# Shaping a minibinder for a bacterial AraC effector-binding domain

The target is a bacterial AraC effector-binding domain-containing protein, possibly just one domain of it: MSAFDALEFTEVQVPAVLAAQMPGECGPDPAAISNAMRTAFERLAGFLRQHKLSPSGPPRAIYTAHGPQGVKFVVAIPIPAPPAATRTIGPGFVGTIPGGKAMRFTHRGPYANLRNTYGQITEFLKAKGLMKTEADWARYMPMWEEYLNDPQTTPEAELMTYIYLPASP

The starting design is an 80-residue minibinder: EPEDLSPEDRREVDRAEARLARHGFDNGKTYFGFIMAHASGELPKVLKVFREASDADLPAAWQRMFELTRPFKRKAFGDR

Co-folded model of the target and the binder:
């Protein structure tokens, strides 16, 4: 089966959204990335609790840099309104995530299989002349994952994750 | 930092997670459940549930954690 047979792709206009955000960074090792993501989501949970913020949409992981030195990212969750004028403690913050034109790819299934979908996206972009090597992923930052379902109540095979890359002019 | 769990709560969460893992509960779902318990402010109730549960009661305790956090999670995911 070719790399394109199962890849769900569309172009979308993404709205700007207000979000609670928690930055993170780590080395390039997959285990380090996984641990840093876990820590960042734990800290985002604490930020939401501290400011009594409730979500208004699915959580995201936004990758802002990716290279041989490591990864920089922001984990985020949309919120309906800014918090009352309270002093922020720590690295968490509220801000608007910009919208714009994006390529949206759909990942169906376990999070453990996301790298297979990224492999398909890589081959898709190479076939279109939009990517030459894996290092070219840095040109598509910021890119993000949006986790559409509650993983606690959704069978792994039914999980849906959107992957967004900025549209190439 | 105020965004992190207290050392005591972290130890209790770690113990509950390890206990659930030994009894065959999915690690990722357990982890997400405790994250949502903390974010929603339900963590004290959730920890009390696990503290009081026998091993035979763990499926009910795990379900209770889900129910306590459901309203918060609905705001993120809707009915998905």
């Amino acid at each position: 089966m070719s790399a394109f047979d199962a890849l769900e792709f569309t172009e979308v206009q993404v709205p700007a959204v207000l979000a609670a955000q928690m930055p993170g960074e780590c080395g390039p090792d997959p285990a380090a990335i996984s641990n840093a993501m876990r820590t960042a989501f734990e800290r985002l949970a604490g930020f939401l609790r501290q400011h009594k913020l409730s979500p208004s949409g699915p959580p995201r992981a936004i990758y802002t840099a990716h290279g041989p030195q490591g990864v920089k990212f922001v984990v985020a969750i949309p919120i309906p309104a800014p918090p009352a004028a309270t002093r922020t403690i720590g690295p968490g913050f509220v801000g608007t995530i910009p919208g714009g034109k994006a390529m949206r790819f759909t990942h169906r299934g376990p999070y453990a299989n996301l790298r297979n979908t990224y492999g398909q996206i890589t081959e898709f972009l190479k076939a279109k002349g939009l990517m030459k090597t894996e290092a070219d992923w840095a040109r598509y930052m910021p890119m993000w994952e949006e986790y559409l379902n509650d993983p606690q109540t959704t069978p792994e095979a039914e999980l849906m994750t959107y992957i967004y890359l900025p549209a190439s002019p | 930092e105020p965004e992190d769990l207290s050392p005591e709560d972290r130890r209790e969460v770690d113990r509950a997670e390890a206990r659930l893992a030994r009894h065959g509960f999915d690690n990722g779902k357990t982890y997400f459940g405790f994250i949502m318990a903390h974010a929603s402010g339900e963590l004290p109730k959730v920890l009390k549930v696990f503290r009081e549960a026998s091993d035979a009661d763990l499926p009910a305790a795990w379900q209770r954690m889900f129910e306590l956090t459901r309203p918060f999670k609905r705001k993120a995911f809707g009915d998905r």

The site on the target includes a helix running through Arg38, Glu42 and Gly46, a loop around Pro55, and another loop from Leu148 to Thr154. The binder meets it mainly with its N-terminal tail and its second and fourth helices. Every structure and binding effect here is computed rather than measured. Each trial builds on the best design so far, and only improvements are carried forward.

## 1. p.Phe32Tyr, p.Trp62Val, p.Phe77Gln and p.Arg80Leu

Binder Phe32 rests on target Pro151, and Trp62 on target Gln152. Binder Phe77 lies against the target's Pro59 and Leu148 to Asp150, a stretch that binder Arg80 grazes. Introducing these substitutions sharply lowers predicted affinity.

No reliable bound arrangement emerges. Losing large aromatic side chains is a plausible cause, but their effects cannot be separated.

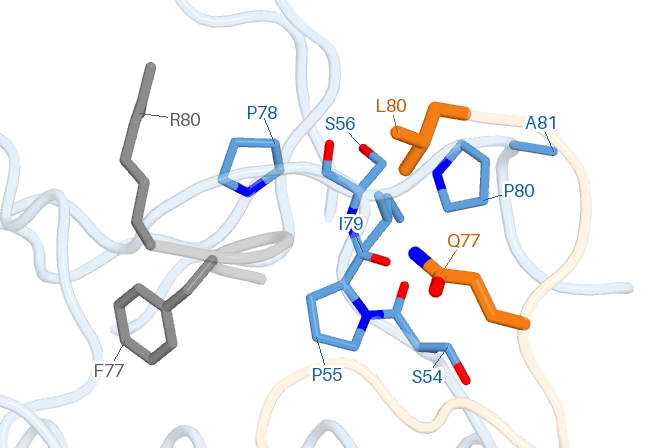
Binder p.Phe77Gln and p.Arg80Leu are overlaid on the earlier pose near target Ser54, Pro55 and Ser56, with old side chains gray, new ones orange and target residues blue. Dashes in these pictures mark polar contacts in a single prediction; the description keeps to bonds found in a majority of the models.

## 2. p.Thr69Gln

Thr69, in the binder's fourth helix, only brushes target Gln152. Calculations indicate that glutamine here is neutral toward complex formation. It makes the same glancing contact, suggesting that its extra length finds little to hold.

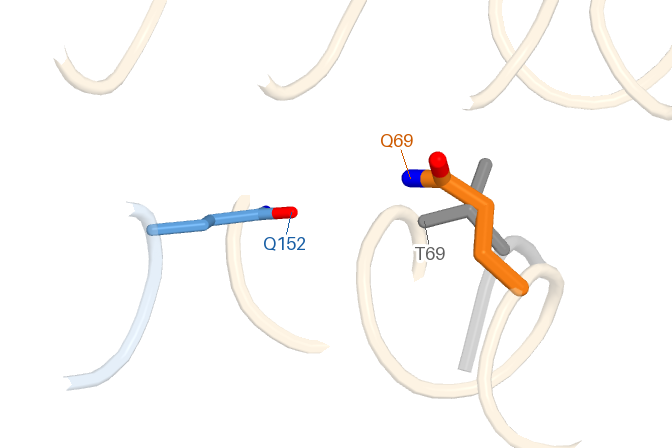
Binder p.Thr69Gln is shown beside target Gln152.

## 3. p.Glu3Tyr

Glu3, in the binder's tail, lies against target Gly46 and Phe47. With tyrosine here, predicted affinity goes up, and the substitution is kept.

Tyr3 retains those contacts, reaches target Met22, Arg43, Gln50 and Ile89, and hydrogen-bonds to the Ile89 backbone. Glycine leaves an open spot on a helix, and a broad ring probably covers this one and its greasy neighbors better than a carboxylate can.

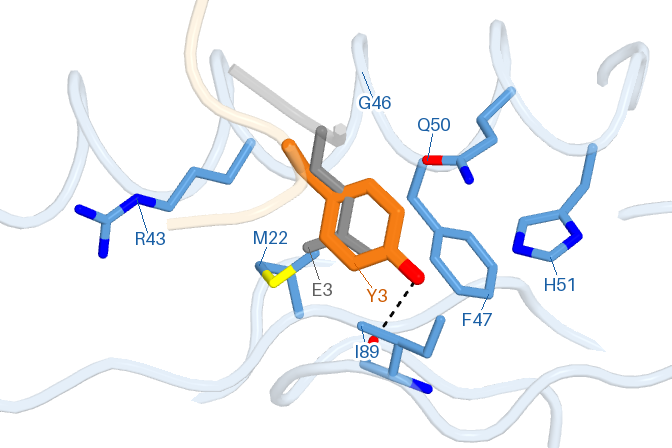
Binder p.Glu3Tyr is shown among target Met22, Gly46, Phe47 and Ile89.

## 4. p.Lys29Tyr

Lys29, in the binder's second helix, leans on target Gln152 and hydrogen-bonds to the backbone of target Pro151 and Thr154. The tyrosine variant is predicted to be a far weaker binder than the best design so far.

It cannot be placed on the target with confidence. A slender, flexible lysine can offer its amine to backbone carbonyls, which a bulky ring probably cannot imitate.

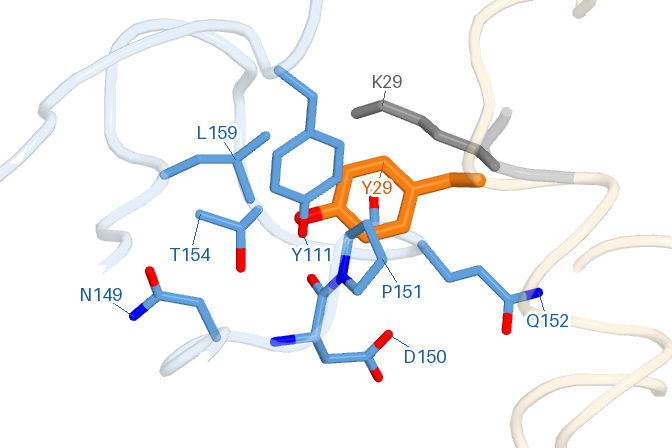
Binder p.Lys29Tyr is overlaid on the earlier pose near target Pro151, Gln152 and Thr154.

## 5. p.His38Ile

His38, further along the binder's second helix, sits on target Ala45 and Gly46. The isoleucine variant is expected to bind more strongly than the best design so far, and takes its place.

Ile38 contacts target Glu42 and Ala45, where its hydrocarbon likely suits the glutamate's carbon stem and the alanine's methyl. The binder's tail also picks up target Pro91, while binder Tyr3 trades its backbone hydrogen bond from target Ile89 to Gly92 and leaves Gln50.

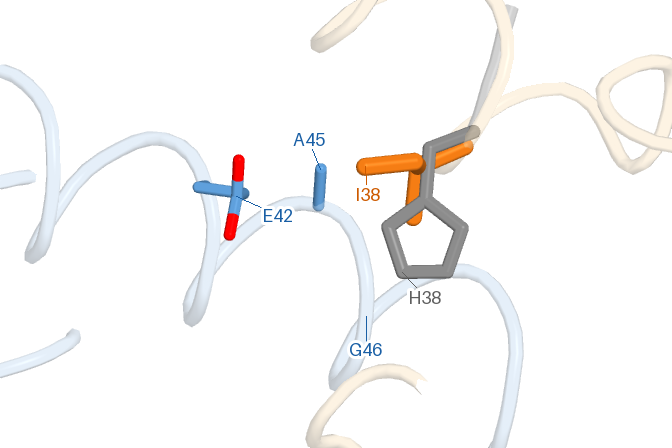
Binder p.His38Ile is shown with target Glu42, Ala45 and Gly46.

## 6. p.Asp4Asn, p.Leu5Glu, p.Ala39Leu and p.Lys73Asn

Binder Asp4 and Lys73 form salt bridges with target Arg43 and Asp150, respectively. Binder Leu5 skims target Glu42, and Ala39 meets target Ala45. With these substitutions introduced, computed affinity falls.

Both salt bridges vanish, although Asn73 hydrogen-bonds to target Asp150 and Gln152, and Leu39 extends to target Phe41 and Leu44. The lost charge pairs may outweigh the added packing.

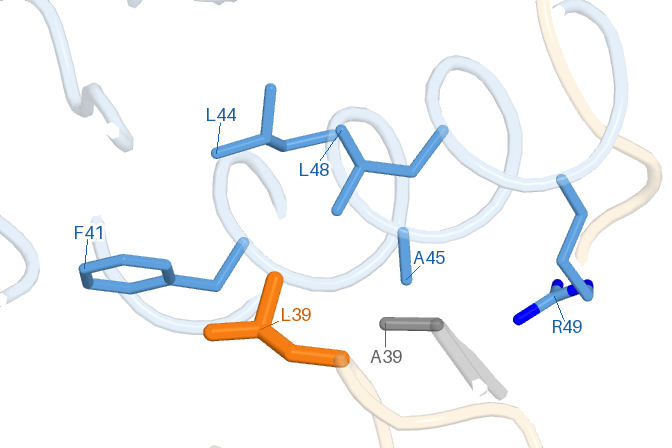
Binder p.Ala39Leu is shown with target Phe41, Leu44 and Ala45.

## 7. p.Ser40Tyr, p.Phe72Val, p.Lys75Tyr and p.Ala76Asp

Binder Phe72, Lys75 and Ala76 gather around target Pro55, with Lys75 also hydrogen-bonding to target Ser54. Binder Ser40 just reaches target Arg49. Introducing these substitutions greatly lowers modelled affinity.

The bound geometry is uncertain. Shrinking a ring and putting a charge against proline could spoil a nonpolar patch, though no single substitution can be blamed.

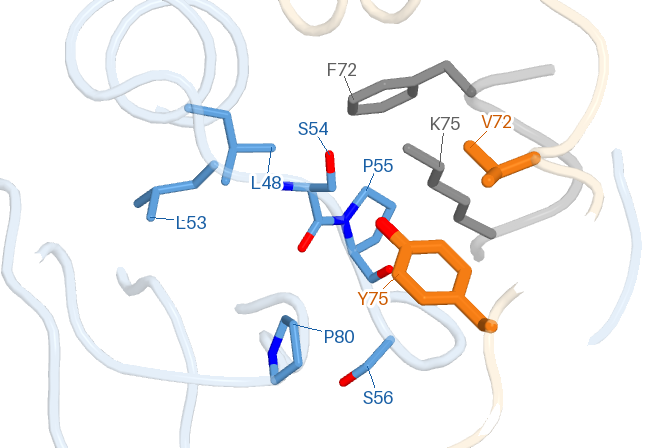
Binder p.Lys75Tyr and p.Phe72Val are overlaid on the earlier pose near target Leu48, Ser54 and Pro55.

## 8. p.Glu1Met, p.Ile35Val, p.Phe72His and p.Lys73Arg

Binder Glu1 pairs with target Arg43, and Lys73 with target Asp150. Binder Ile35 presses on target Phe41 and Glu42, and Phe72 on target Pro55. Calculations indicate that this combination disfavors complex formation.

His72 and Arg73 keep those partners, but Met1 cannot form a salt bridge and the shorter Val35 hardly reaches the target helix. Either loss could contribute.

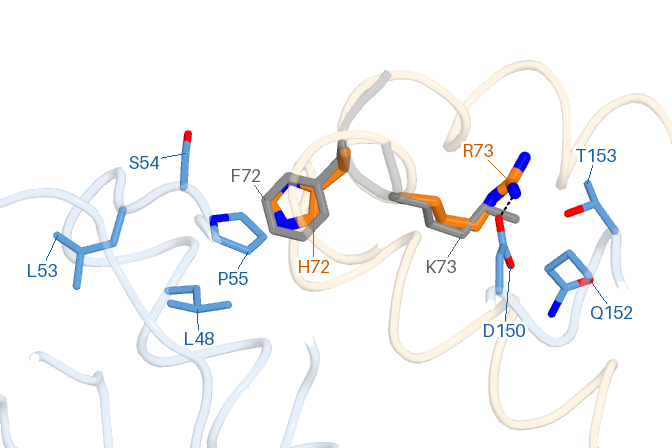
Binder p.Lys73Arg and p.Phe72His are shown with target Pro55, Asp150 and Gln152.

## 9. p.Ile38Gln

Binder Ile38 rests against target Glu42 and Ala45. With glutamine here, predicted affinity goes down.

Gln38 sits on target Ala45 and Gly46, as histidine did, and binder Ile35 loses target Phe41. Both polar residues trail isoleucine, supporting the idea that this position prefers hydrocarbon.

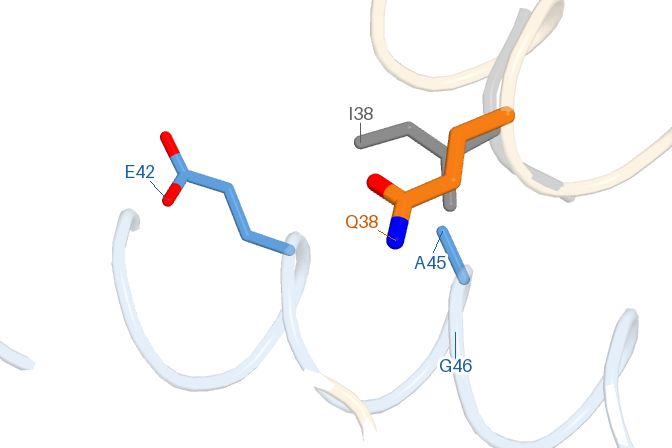
Binder p.Ile38Gln is shown with target Glu42, Ala45 and Gly46.

## 10. p.Phe66Thr

Phe66, in the binder's fourth helix, leans on target Gln152. The threonine variant is predicted to be comparable to the best design so far. Thr66 hydrogen-bonds to the same glutamine, perhaps making up for the lost packing.

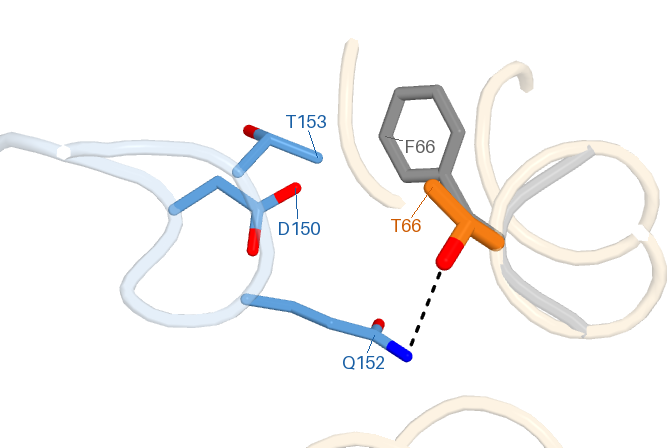
Binder p.Phe66Thr is shown with target Asp150, Gln152 and Thr153.

## 11. p.Leu5Val, p.Gly41Gln, p.Trp62His and p.Phe77Asn

Binder Leu5, Gly41 and Trp62 now have little or no target contact, whereas Phe77 nestles against the target's Pro59 and Leu148 to Asp150. The variant is expected to bind much less strongly than the best design so far.

There is no trustworthy complex to inspect. Losing Phe77 is the main suspect, echoing trial 1, although replacing a loop glycine could also strain the binder.

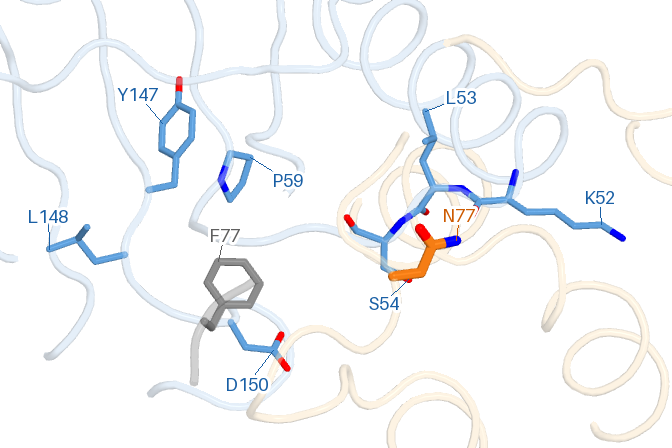
Binder p.Phe77Asn is overlaid on the earlier pose near target Pro59, Leu148 and Asp150.

## 12. p.Glu1Asn, p.Trp62Tyr, p.Phe66Ile and p.Arg80Gln

Binder Glu1 contacts target Arg43 and Pro91, and Phe66 meets target Gln152. Binder Trp62 has no steady partner, and Arg80 grazes the loop around target Asn149. With these substitutions introduced, computed affinity rises, and all are carried forward.

Gln80 hydrogen-bonds to target Asn149, Ile66 spans target Gln152 and Thr153, and Tyr62 brushes Gln152. Asn1 touches target Arg43 without a salt bridge. Binder Tyr3 regains target Gln50 and now hydrogen-bonds to target His51 and the Ile89 backbone. The gain could come from either end of the binder.

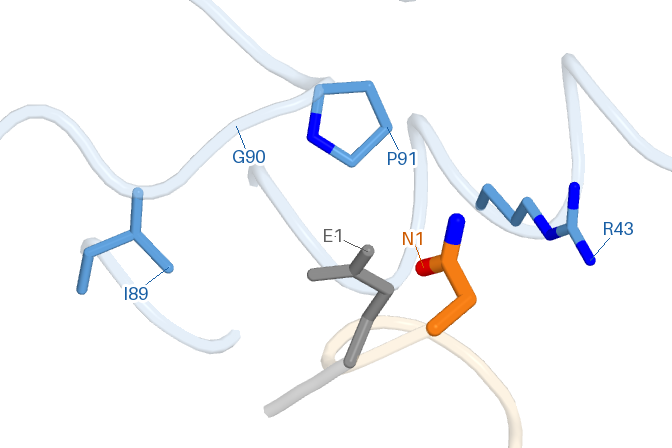
Binder p.Glu1Asn is shown with target Arg43, Ile89 and Pro91.

## 13. p.Arg70Ala

Arg70, in the binder's fourth helix, only skims target Thr153. Introducing alanine leaves predicted affinity about the same. Ala70 makes no lasting contact, so the arginine probably contributes little.

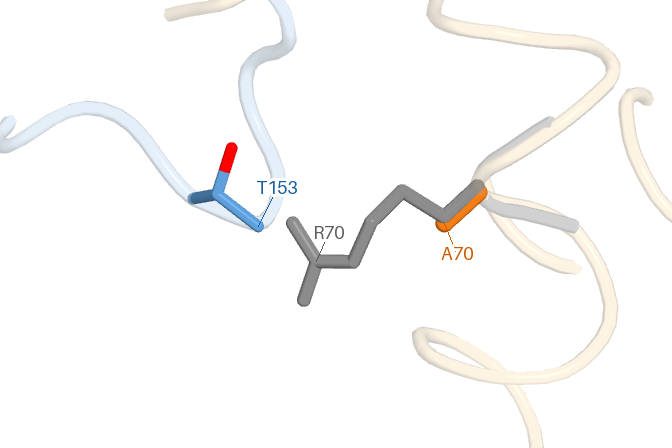
Binder p.Arg70Ala is shown near target Thr153.

## 14. p.Glu17Ala, p.Lys73Ser, p.Lys75Glu and p.Phe77Glu

Binder Glu17 and Lys73 form salt bridges with target Arg38 and Asp150, respectively. Binder Lys75 hydrogen-bonds to target Ser54, and Phe77 covers the patch around target Pro59 and Leu148. Calculations indicate that these substitutions disfavor complex formation.

Both bridges disappear, and Glu77 gives up Pro59 and Leu148 while placing negative charge beside target Asp150. Binder Arg70 forms a new bridge to that aspartate, apparently too little to compensate.

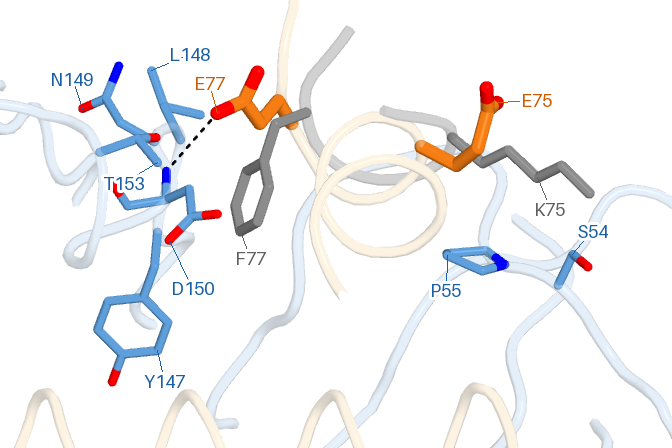
Binder p.Phe77Glu and p.Lys75Glu are shown with target Ser54, Pro55, Leu148 and Asp150.

## 15. p.Lys73Arg

Binder Lys73 pairs with target Asp150 and hydrogen-bonds to target Gln152. With arginine here, predicted affinity is flat. Arg73 preserves both interactions, which suggests that either positive side chain serves and that trial 8's decline arose elsewhere.

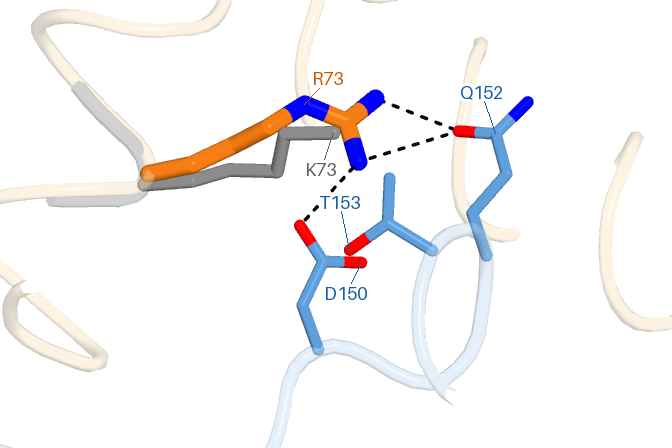
Binder p.Lys73Arg is shown with target Asp150, Gln152 and Thr153.

## 16. p.Lys29Val, p.Ala39Tyr, p.Ala76His and p.Phe77Tyr

Binder Lys29 lies along target Pro151 and Gln152. Binder Ala39, Ala76 and Phe77 meet target Ala45, Pro55 and the Pro59 patch, respectively. This variant is predicted to be a far weaker binder than the best design so far.

No convincing placement is found. Rings may not fit where the alanines sat, and losing Lys29 may hurt, as trial 4 suggests.

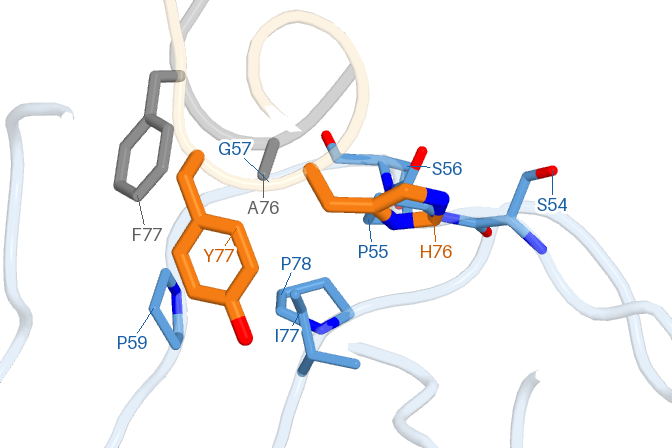
Binder p.Phe77Tyr and p.Ala76His are overlaid on the earlier pose near target Pro55, Gly57 and Pro59.

## 17. p.Phe77Tyr

Binder Phe77 contacts target Pro59, Leu148, Asn149 and Asp150. The tyrosine variant is expected to bind about as strongly as the best design so far.

Tyr77 keeps these partners and adds target Pro58. The ring seems to be what matters, so trial 16's drop probably reflects its other substitutions.

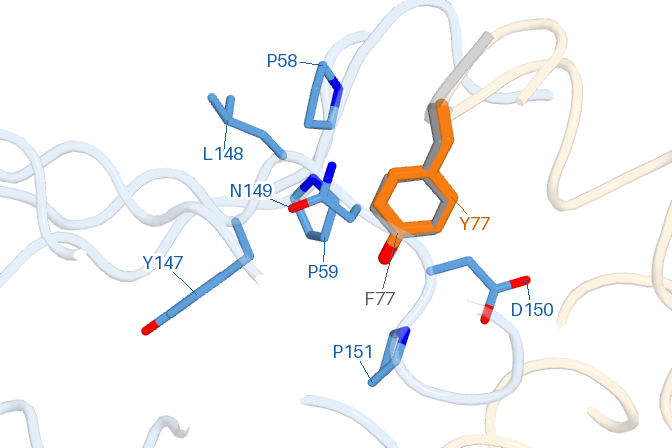
Binder p.Phe77Tyr is shown with target Pro58, Pro59, Leu148 and Asp150.

## 18. p.Ile35Phe

Ile35, in the binder's second helix, sits against target Phe41 and Glu42. With phenylalanine introduced, computed affinity holds steady. Phe35 keeps both and reaches target Arg38; the contacts do not explain why this brings no gain.

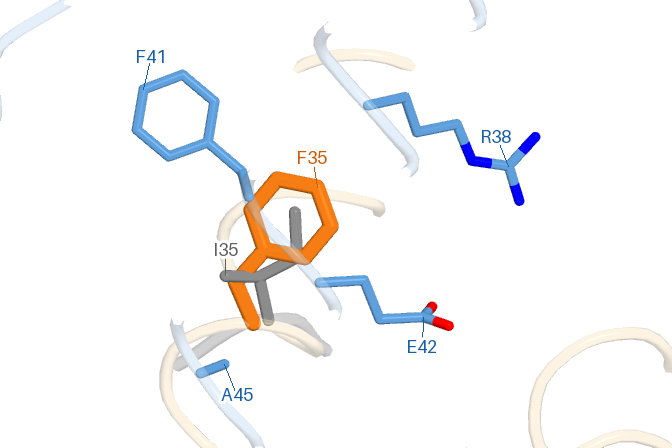
Binder p.Ile35Phe is shown with target Arg38, Phe41 and Glu42.

## What this target wants

The best design overall comes from trial 12 and is predicted to bind far better than the start. It carries p.Glu1Asn, p.Glu3Tyr, p.His38Ile, p.Trp62Tyr, p.Phe66Ile and p.Arg80Gln.

Its sequence is: NPYDLSPEDRREVDRAEARLARHGFDNGKTYFGFIMAIASGELPKVLKVFREASDADLPAAYQRMIELTRPFKRKAFGDQ

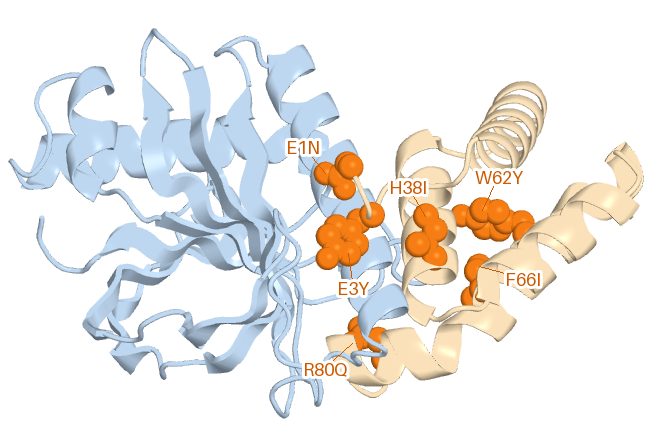
The final complex shows the target in pale blue and the binder in pale orange, with side chains that differ from the start as orange spheres.

Along the target helix, the predictions favor tyrosine at binder position 3 and isoleucine at 38, each supported by a single substitution, with isoleucine or phenylalanine at 35. Against the loop around target Asp150, they favor lysine over tyrosine at binder position 29. Partly on evidence from combined substitutions, they also favor a positive charge at 73 and an aromatic ring at 77. Binder positions 66, 69 and 70 tolerate the changes tried.

The predictions argue against histidine or glutamine at binder position 38. More tentatively, they warn against polar, nonaromatic residues at 77, bulk or charge at 76 opposite target Pro55, and stripping away the salt bridges to target Arg38, Arg43 and Asp150.